# Shaping a nanobody against a Bradyrhizobium phage tail assembly protein

Target, a phage tail assembly protein from Bradyrhizobium: MADGENLNGTAAEPKPAAAPDDKIRITLDKQVVAHGEKISELVFREPTGADIEAAGVPATIDFSVDPPRIAFNQREMSAMMVQLAGVPPSTIKNLSSQDWINAAWRLSRFFVPRLTI

Starting binder, a nanobody (VHH): EVQLVESGGGLVQPGGSLTLSCAASGFTISDYIMAWYRQAPGKKRELVAGIYSGGSTIYMDSVKGRFTISRDNAKNSVYLQMNSLRAEDTAVYYCAAIKISFEPGSESYTYWGQGTLVTVSS

Predicted starting complex, target first:
């Protein structure tokens, strides 16, 4: 099928993010569907205050262990991924566990006060 | 030969004040989270205060309003001002320099000082 002169199965891709400067690019181990298209990459823009207001602060540092480690709020992190990648929530829900965890780790640096210099 | 050397501990009466200092050598603190931890006898070591490289701070609840952490990157040093001291603040205080990894499989690490004893007693 494809009634898809225009849609289905078109190699119509998710809207690719602009070229990278502050963006996080994640190559996926398993393809997922976004906007009717299989994708192998998620591209996240830098979060804004509006993104935090809408999704929360999805990562913090847990200082109760040595060395300290990143702790995630999984629901807030998935909501943040949806916003930053511009994909439907189902795309994020269908990530493999490894792809979700890798993306969460890569995004976590935006949610702790200035750790990179 | 990374070192963190704490100083300024001692005996103080309840309600008193102390300033702890931590001098770093063998590395530059500017890129690290600097922190003070404490360990009372028979207890786990716990975070007291931390200061991020950009200057943001965190405190355990029981010390908020009484303790202030600060850093001086030019002197490669970090400080803890302790006011309104209480008996439960008695502990060995440790300076720590923390590097967080944001990559799975990469190692975060902590450099530890040797500790300085603070005793709050009548």
């Amino acid at each position: 099928m494809a009634d898809g002169e225009n849609l289905n199965g078109t190699a119509a891709e998710p809207k690719p993010a602009a070229a990278p400067d502050d963006k996080i690019r994640i190559t996926l181990d398993k393809q997922v569907v976004a906007h009717g298209e299989k994708i192998s990459e998620l591209v996240f823009r830098e979060p804004t205050g509006a993104d935090i207001e809408a999704a929360g602060v999805p990562a913090t540092i847990d200082f109760s262990v040595d060395p300290p480690r990143i702790a995630f709020n999984q629901r807030e992190m998935s909501a943040m991924m949806v916003q930053l990648a511009g994909v439907p929530p189902s795309t994020i829900k269908n990530l493999s566990s490894q792809d979700w965890i890798n993306a969460a780790w890569r995004l976590s640096r935006f949610f702790v006060p200035r750790l990179t210099i | 030969e990374v070192q963190l050397v704490e100083s300024g501990g001692g005996l103080v009466q309840p309600g008193g004040s102390l300033t702890l200092s931590c001098a770093a050598s063998g590395f530059t603190i500017s890129d690290y989270i600097m922190a003070w931890y404490r360990q009372a006898p028979g207890k786990k070591r716990e975070l007291v205060a931390g200061i991020y490289s950009g200057g943001s701070t965190i405190y355990m609840d029981s010390v908020k309003g009484r303790f202030t952490i600060s850093r001086d990157n030019a002197k490669n040093s970090v400080y803890l001002q302790m006011n309104s001291l209480r008996a439960e603040d008695t502990a060995v205080y440790y300076c720590a320099a923390i590097k967080i990894s944001f990559e799975p499989g990469s190692e975060s690490y902590t450099y530890w000082g040797q500790g300085t004893l603070v005793t709050v007693s009548s």

The site is largely hydrophobic. The binder's CDR2 lies against target I61, F63 and the P113–L115 loop. In CDR3, binder I98 and I100 cover target P68, while binder F102 sits among target I70, S108, R109, V112 and L115. Target D66 hydrogen-bonds with binder T110 and W112.

All structures and binding outcomes here are computed, not measured. Residues are numbered sequentially along each chain, not by an antibody scheme.

## Design 1: G54→N + Y109→K

Is this pair likely to harm binding?

Prediction: No, it is likely neutral, and the starting design remains the running best. Binder N54 only grazes target P113 and R114, and K109 is as marginal to target P67 as the tyrosine it replaces. Binder E103 gains a salt bridge to target R109 while binder Y52 loses target L115, changes that may offset each other.

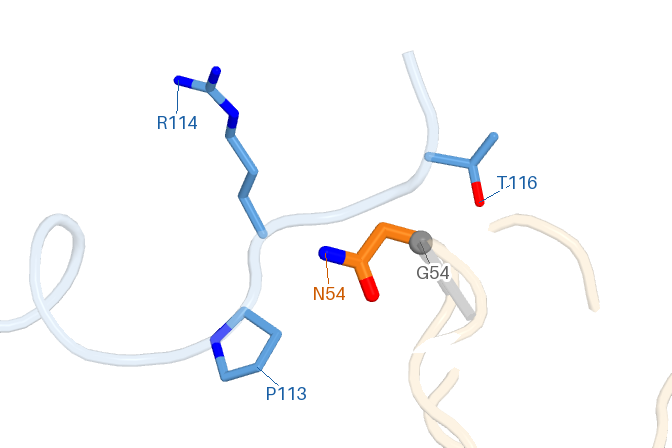
G54→N beside target P113, R114 and T116, with the old residue in gray, the new in orange and the target in blue. Throughout, dashed lines are the polar contacts of just the one model drawn; the text counts only contacts that most of the models share.

## Design 2: G54→S + T110→A

Would swapping the running best for this variant improve our hit?

Prediction: Yes, an improvement, and both substitutions carry forward. Binder S54 lightly touches target R114, L115 and I117. Binder A110 gives up threonine's hydrogen bond to target D66, while framework Y37 gains one to the backbone of target F63. The smaller alanine may let the framework settle closer, but neither substitution is tested alone.

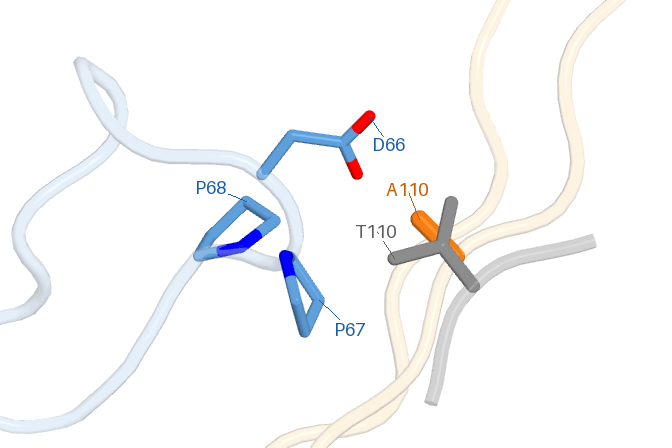
T110→A beside target D66, P67 and P68.

## Design 3: Y52→F + S53→G + E103→S + S106→Y

Do these substitutions favour binding or disfavour it?

Prediction: They favour it, and this becomes the running best. In CDR2, F52 keeps target I61 and P113 and adds L115, a nonpolar patch suited to a ring without a hydroxyl. Binder G53 trades serine's hydrogen bonds with target L115 and T116 for a backbone-to-backbone bond with L115.

In CDR3, Y106 rests on target A12, E13 and P14, whereas serine has no lasting partner. The backbones of binder F102 and S103 also bond to target E13, whose approach may be easier without the like charge of binder E103. The credit belongs to the set as a whole.

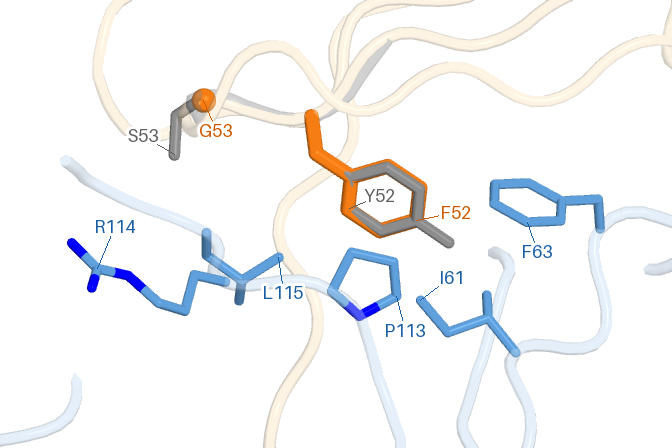
Y52→F + S53→G near target I61, F63 and P113–L115, with the old binder laid onto the new pose.

## Design 4: S54→D + S56→D + S108→F + A110→T

Is this combination likely to harm binding?

Prediction: Yes, likely very harmful, so design 3 stays. No reliable bound structure emerges, leaving only the old contacts as clues. Binder S54, S56 and S108 lie against target R114, P113 and P67 respectively, and charged or bulky replacements may fit those close approaches poorly.

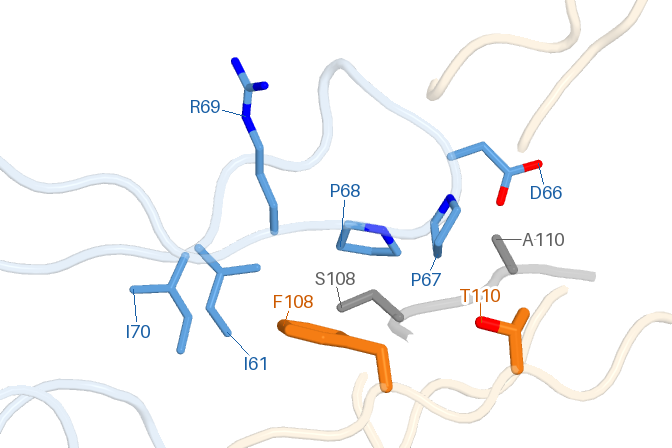
S108→F + A110→T near target I61 and D66–I70.

## Design 5: D31→T + K99→Y

Would this variant improve on the running best?

Prediction: No, it is a lateral change and is not kept. In CDR1, T31 exchanges faint contact with target L115 and T116 for contact with target A2. Binder Y99, unlike the unengaged lysine, lies against target E13 and hydrogen-bonds to it. These gains involve the target's N-terminal stretch, which may be too flexible to reward every added contact.

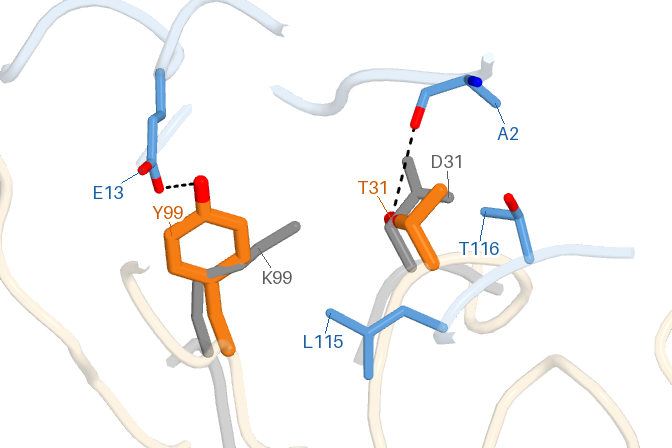
D31→T + K99→Y with target A2, E13, L115 and T116.

## Design 6: K99→Y + E107→D

Does this pair favour binding or disfavour it?

Prediction: Neither, it seems, and design 3 stays. Binder Y99 again bonds to target E13, D107 brushes target N6 and T10, and binder F27 and Y32 meet target L7. With different companions, K99→Y has now twice added contacts without a computed benefit.

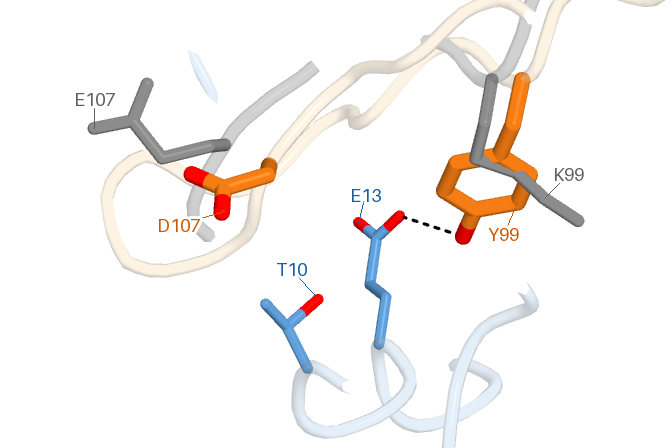
K99→Y + E107→D with target T10 and E13.

## Design 7: S103→I + S108→K

Are these substitutions likely to harm binding?

Prediction: Yes, severely, and they are dropped. The binder cannot be placed with confidence. In the running best, its S103 backbone bonds to target E13 and its S108 sits against target P67. As in design 4, a larger residue at binder position 108 may crowd that loop, though the branched I103 could also be responsible.

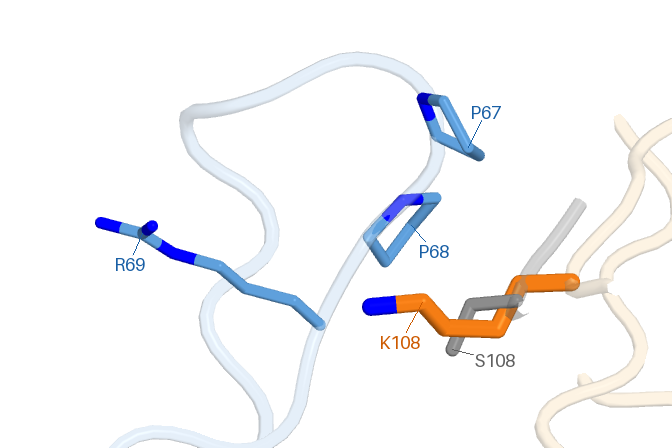
S108→K beside target P67, P68 and R69.

## Design 8: I98→F + Y106→Q

Would adopting this variant improve our hit?

Prediction: No, a setback, so design 3 stays. Binder F98 reaches the same target F63 and P68 as isoleucine, but Q106 loses tyrosine's hold on target A12–P14. The backbone bonds to target E13 vanish too, and binder I100 leaves target I61. The tyrosine ring may help hold the N-terminal stretch in place, although extra bulk at binder position 98 could also shift CDR3.

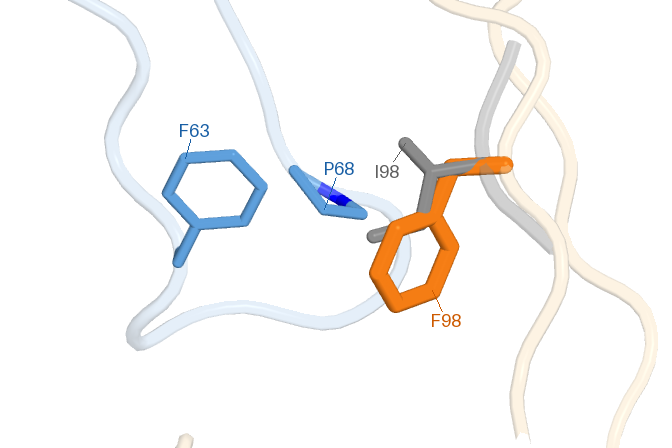
I98→F beside target F63 and P68.

## Design 9: D31→N + I33→G + S101→I + F102→L

Does this set favour binding or disfavour it?

Prediction: It strongly disfavours it and is discarded. The modelled complex is too uncertain to read. In the running best, binder I33 touches target F63 and L115, and binder F102 fills the space between target I70, V112 and L115. Shrinking both side chains plausibly strips away central hydrophobic packing.

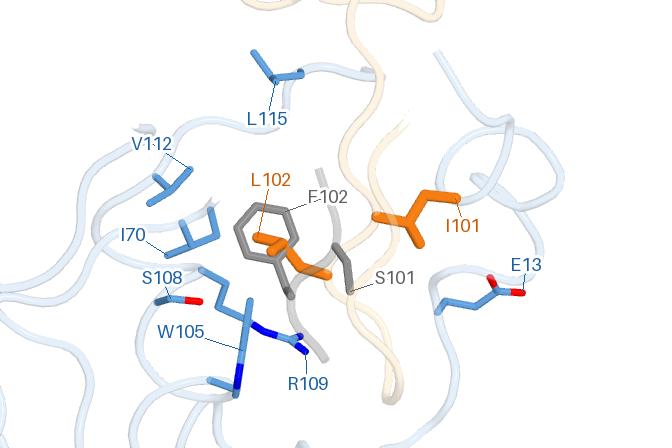
S101→I + F102→L among target E13, I70, W105, S108, R109, V112 and L115.

## Design 10: S54→Y + I58→Y

Are these CDR2 tyrosines likely to harm binding?

Prediction: Yes, likely very harmful, and neither is kept. Binder Y54 lies against target R114 and I117 but lacks serine's hydrogen bonds to R114. Binder Y58 loses isoleucine's contact with target F63. Framework Y37 and W112 also lose their bonds to target F63 and D66, suggesting that the larger rings unseat this side of the interface.

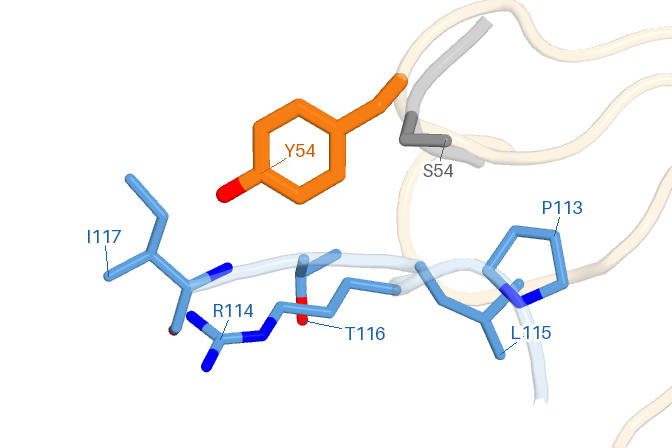
S54→Y beside target P113–I117.

## Design 11: Y109→W + A110→R

Would replacing the running best with this variant improve our hit?

Prediction: No, a large setback, and design 3 stays. Binder W109, like tyrosine, only skims target P67. Binder R110 forms a salt bridge with target D66, but framework R45 and W112 lose their bonds to that residue, and Y37 loses target F63. The arginine appears to compete for an acid that already has good partners.

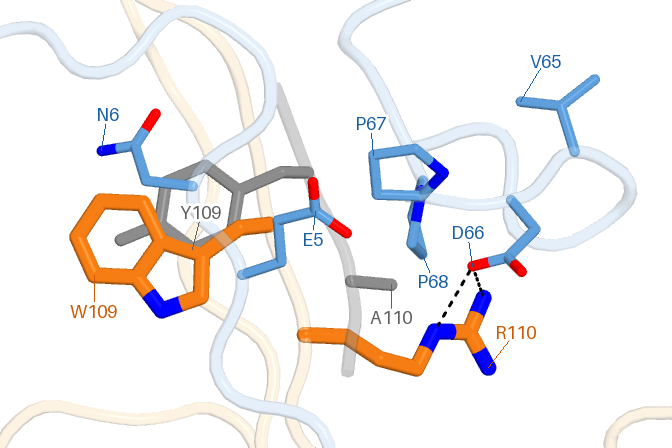
Y109→W + A110→R near target E5, N6 and V65–P68.

## Design 12: S101→H + S108→I

Does this pair favour binding or disfavour it?

Prediction: It disfavours it heavily and is dropped. There is no dependable bound arrangement to inspect. Binder S101 ordinarily just reaches target E13, I70 and W105, while binder S108 meets target P67. Crowding at 108 would fit designs 4 and 7, but the histidine's share is unknown.

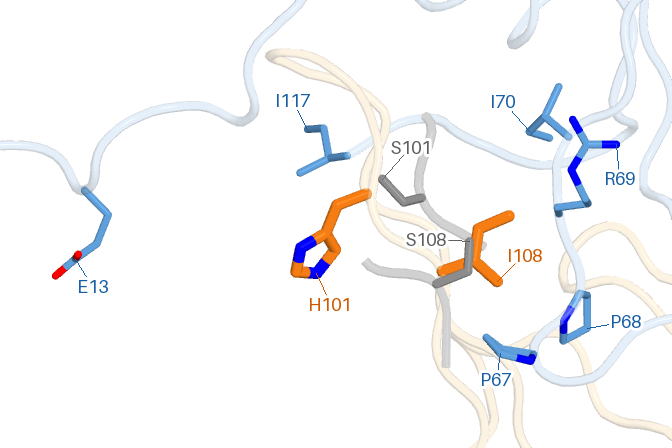
S101→H + S108→I near target E13, P67–I70 and I117.

## Design 13: G105→D + Y109→R

Are these substitutions likely to harm binding?

Prediction: No, they are likely beneficial, and this becomes the running best. Binder D105, like glycine, has no lasting target partner, and binder R109 still only grazes target P67. Neighbouring binder A110 now rests against P67, but the contacts otherwise do little to explain the gain.

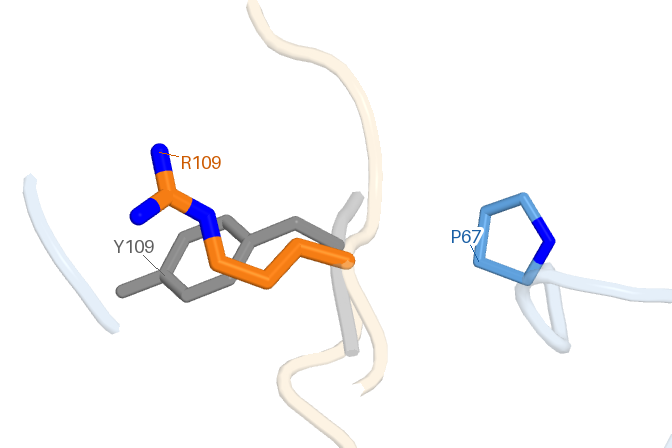
Y109→R beside target P67.

## Design 14: I98→V + S101→D + P104→I + Y106→R

Would switching to this variant improve our hit?

Prediction: No, a major setback, so design 13 stays. The shorter binder V98 no longer reaches target F63, and I104 loses proline's contact with target W105. Binder D101 loses serine's hydrogen bond to target E13, possibly through charge repulsion. Binder R106 moves from target E13 and P14 to target I101 and W105. Any of these changes could contribute.

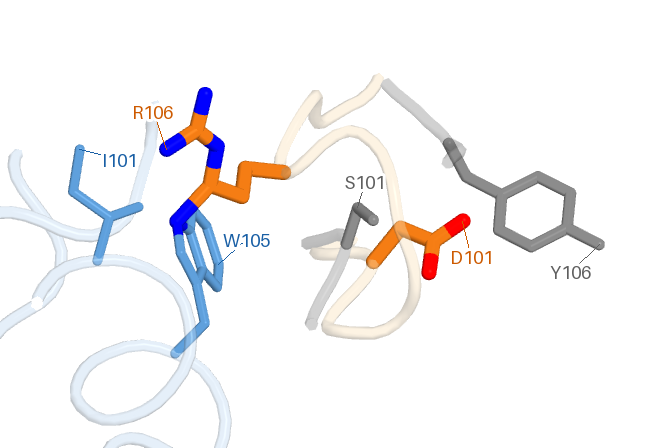
S101→D + Y106→R near target I101 and W105, with the old binder laid onto the new pose.

## Design 15: F52→I + S54→W + P104→M + S108→L

Does this combination favour binding or disfavour it?

Prediction: It strongly disfavours it and is not kept. The new contacts cannot be modelled reliably. All the replaced residues have jobs: binder F52 covers target I61, P113 and L115, S54 bonds to target R114, P104 meets target W105, and binder S108 bonds to the backbone of target P68. Leucine's side chain cannot supply that last bond, one of several possible costs.

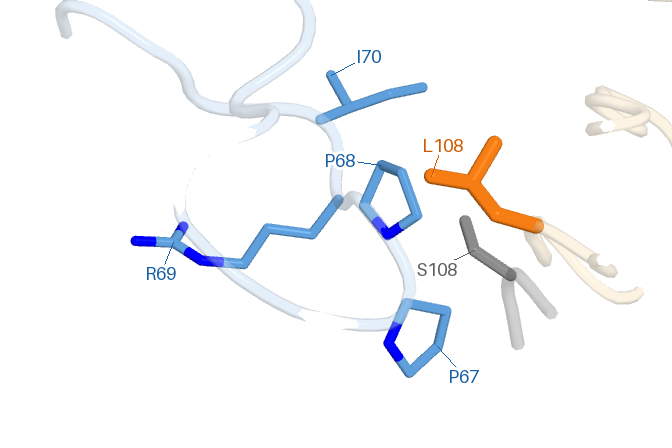
S108→L beside target P67–I70.

## Design 16: S54→Y + K99→M + F102→D + P104→V

Is this set likely to harm binding?

Prediction: Yes, likely very harmful, and design 13 stays. Binder Y54 and V104 retain target R114 and W105 respectively, and M99 is as unengaged as lysine. Binder D102, however, loses phenylalanine's packing against target I70, S108, R109, V112 and L115, along with the backbone bond to target E13. A short, charged group in this mostly nonpolar pocket is the likeliest cause, though it is not tested alone.

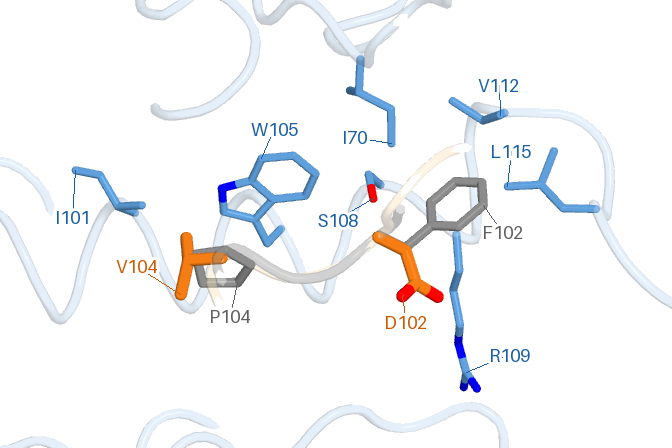
F102→D + P104→V among target I70, I101, W105, S108, R109, V112 and L115.

## Design 17: G53→S + K99→Y + S101→A + S108→N

Would this variant improve on the running best?

Prediction: No, a setback, and it is not kept. Binder N108 preserves serine's contacts with target P67 and P68. Binder A101 loses the hydrogen bond to target E13, and S53 presses on target L115 while binder F52 loses it. These losses may outweigh a new bond from binder Y99 to the target E13 backbone and added packing on target L7.

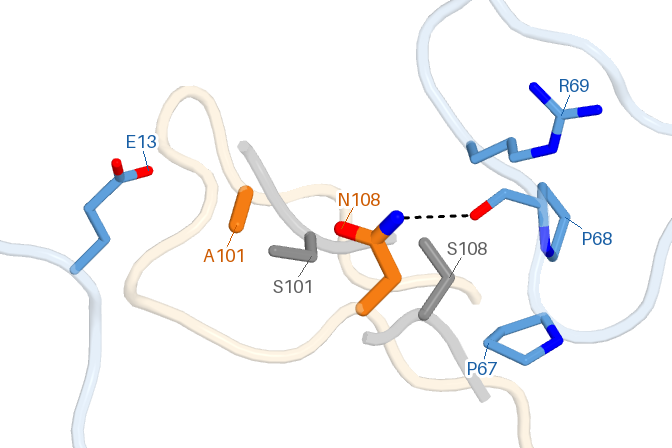
S101→A + S108→N near target E13 and P67–R69.

## The overall best

Design 13 is predicted to bind far better than the start, with moderate confidence in its modelled interface. It carries Y52→F + S53→G + G54→S + E103→S + G105→D + S106→Y + Y109→R + T110→A.

Its sequence: EVQLVESGGGLVQPGGSLTLSCAASGFTISDYIMAWYRQAPGKKRELVAGIFGSGSTIYMDSVKGRFTISRDNAKNSVYLQMNSLRAEDTAVYYCAAIKISFSPDYESRAYWGQGTLVTVSS

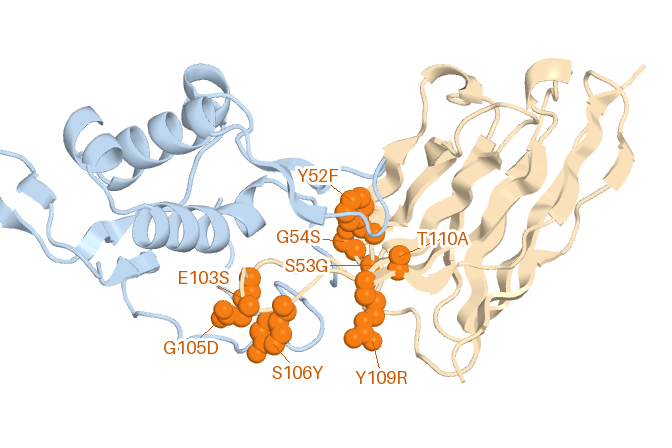
The whole final complex, with the target in pale blue, the binder in pale orange and side chains that differ from the start as orange spheres.

## What this target wants from a binder

Because substitutions always come in groups here, preferences at single positions are inferences. The predictions favour a hydrophobic centre: binder F102 in the pocket by target I70, V112 and L115, binder F52 on target I61, P113 and L115, and binder P104 on target W105. Aliphatic binder I33, L47, I58, I98 and I100 complete the cover over target I61, F63, P68 and L115.

Around that centre, they favour small residues where the chains come close: binder G53 and S54 along the target R114–L115 backbone, and binder S108 and A110 against target P67. Binder S101, S103 and aromatic Y106 engage target E13, while framework Y37, R45 and W112 supply polar bonds to target F63 and D66.

The predictions weigh against shrinking or charging binder F102, placing large side chains at binder positions 54 and 108, and adding a rival partner for target D66 at binder position 110. Extra contacts near the target's N-terminus, such as those that accompany binder Y99, bring no predicted gain in the designs tried.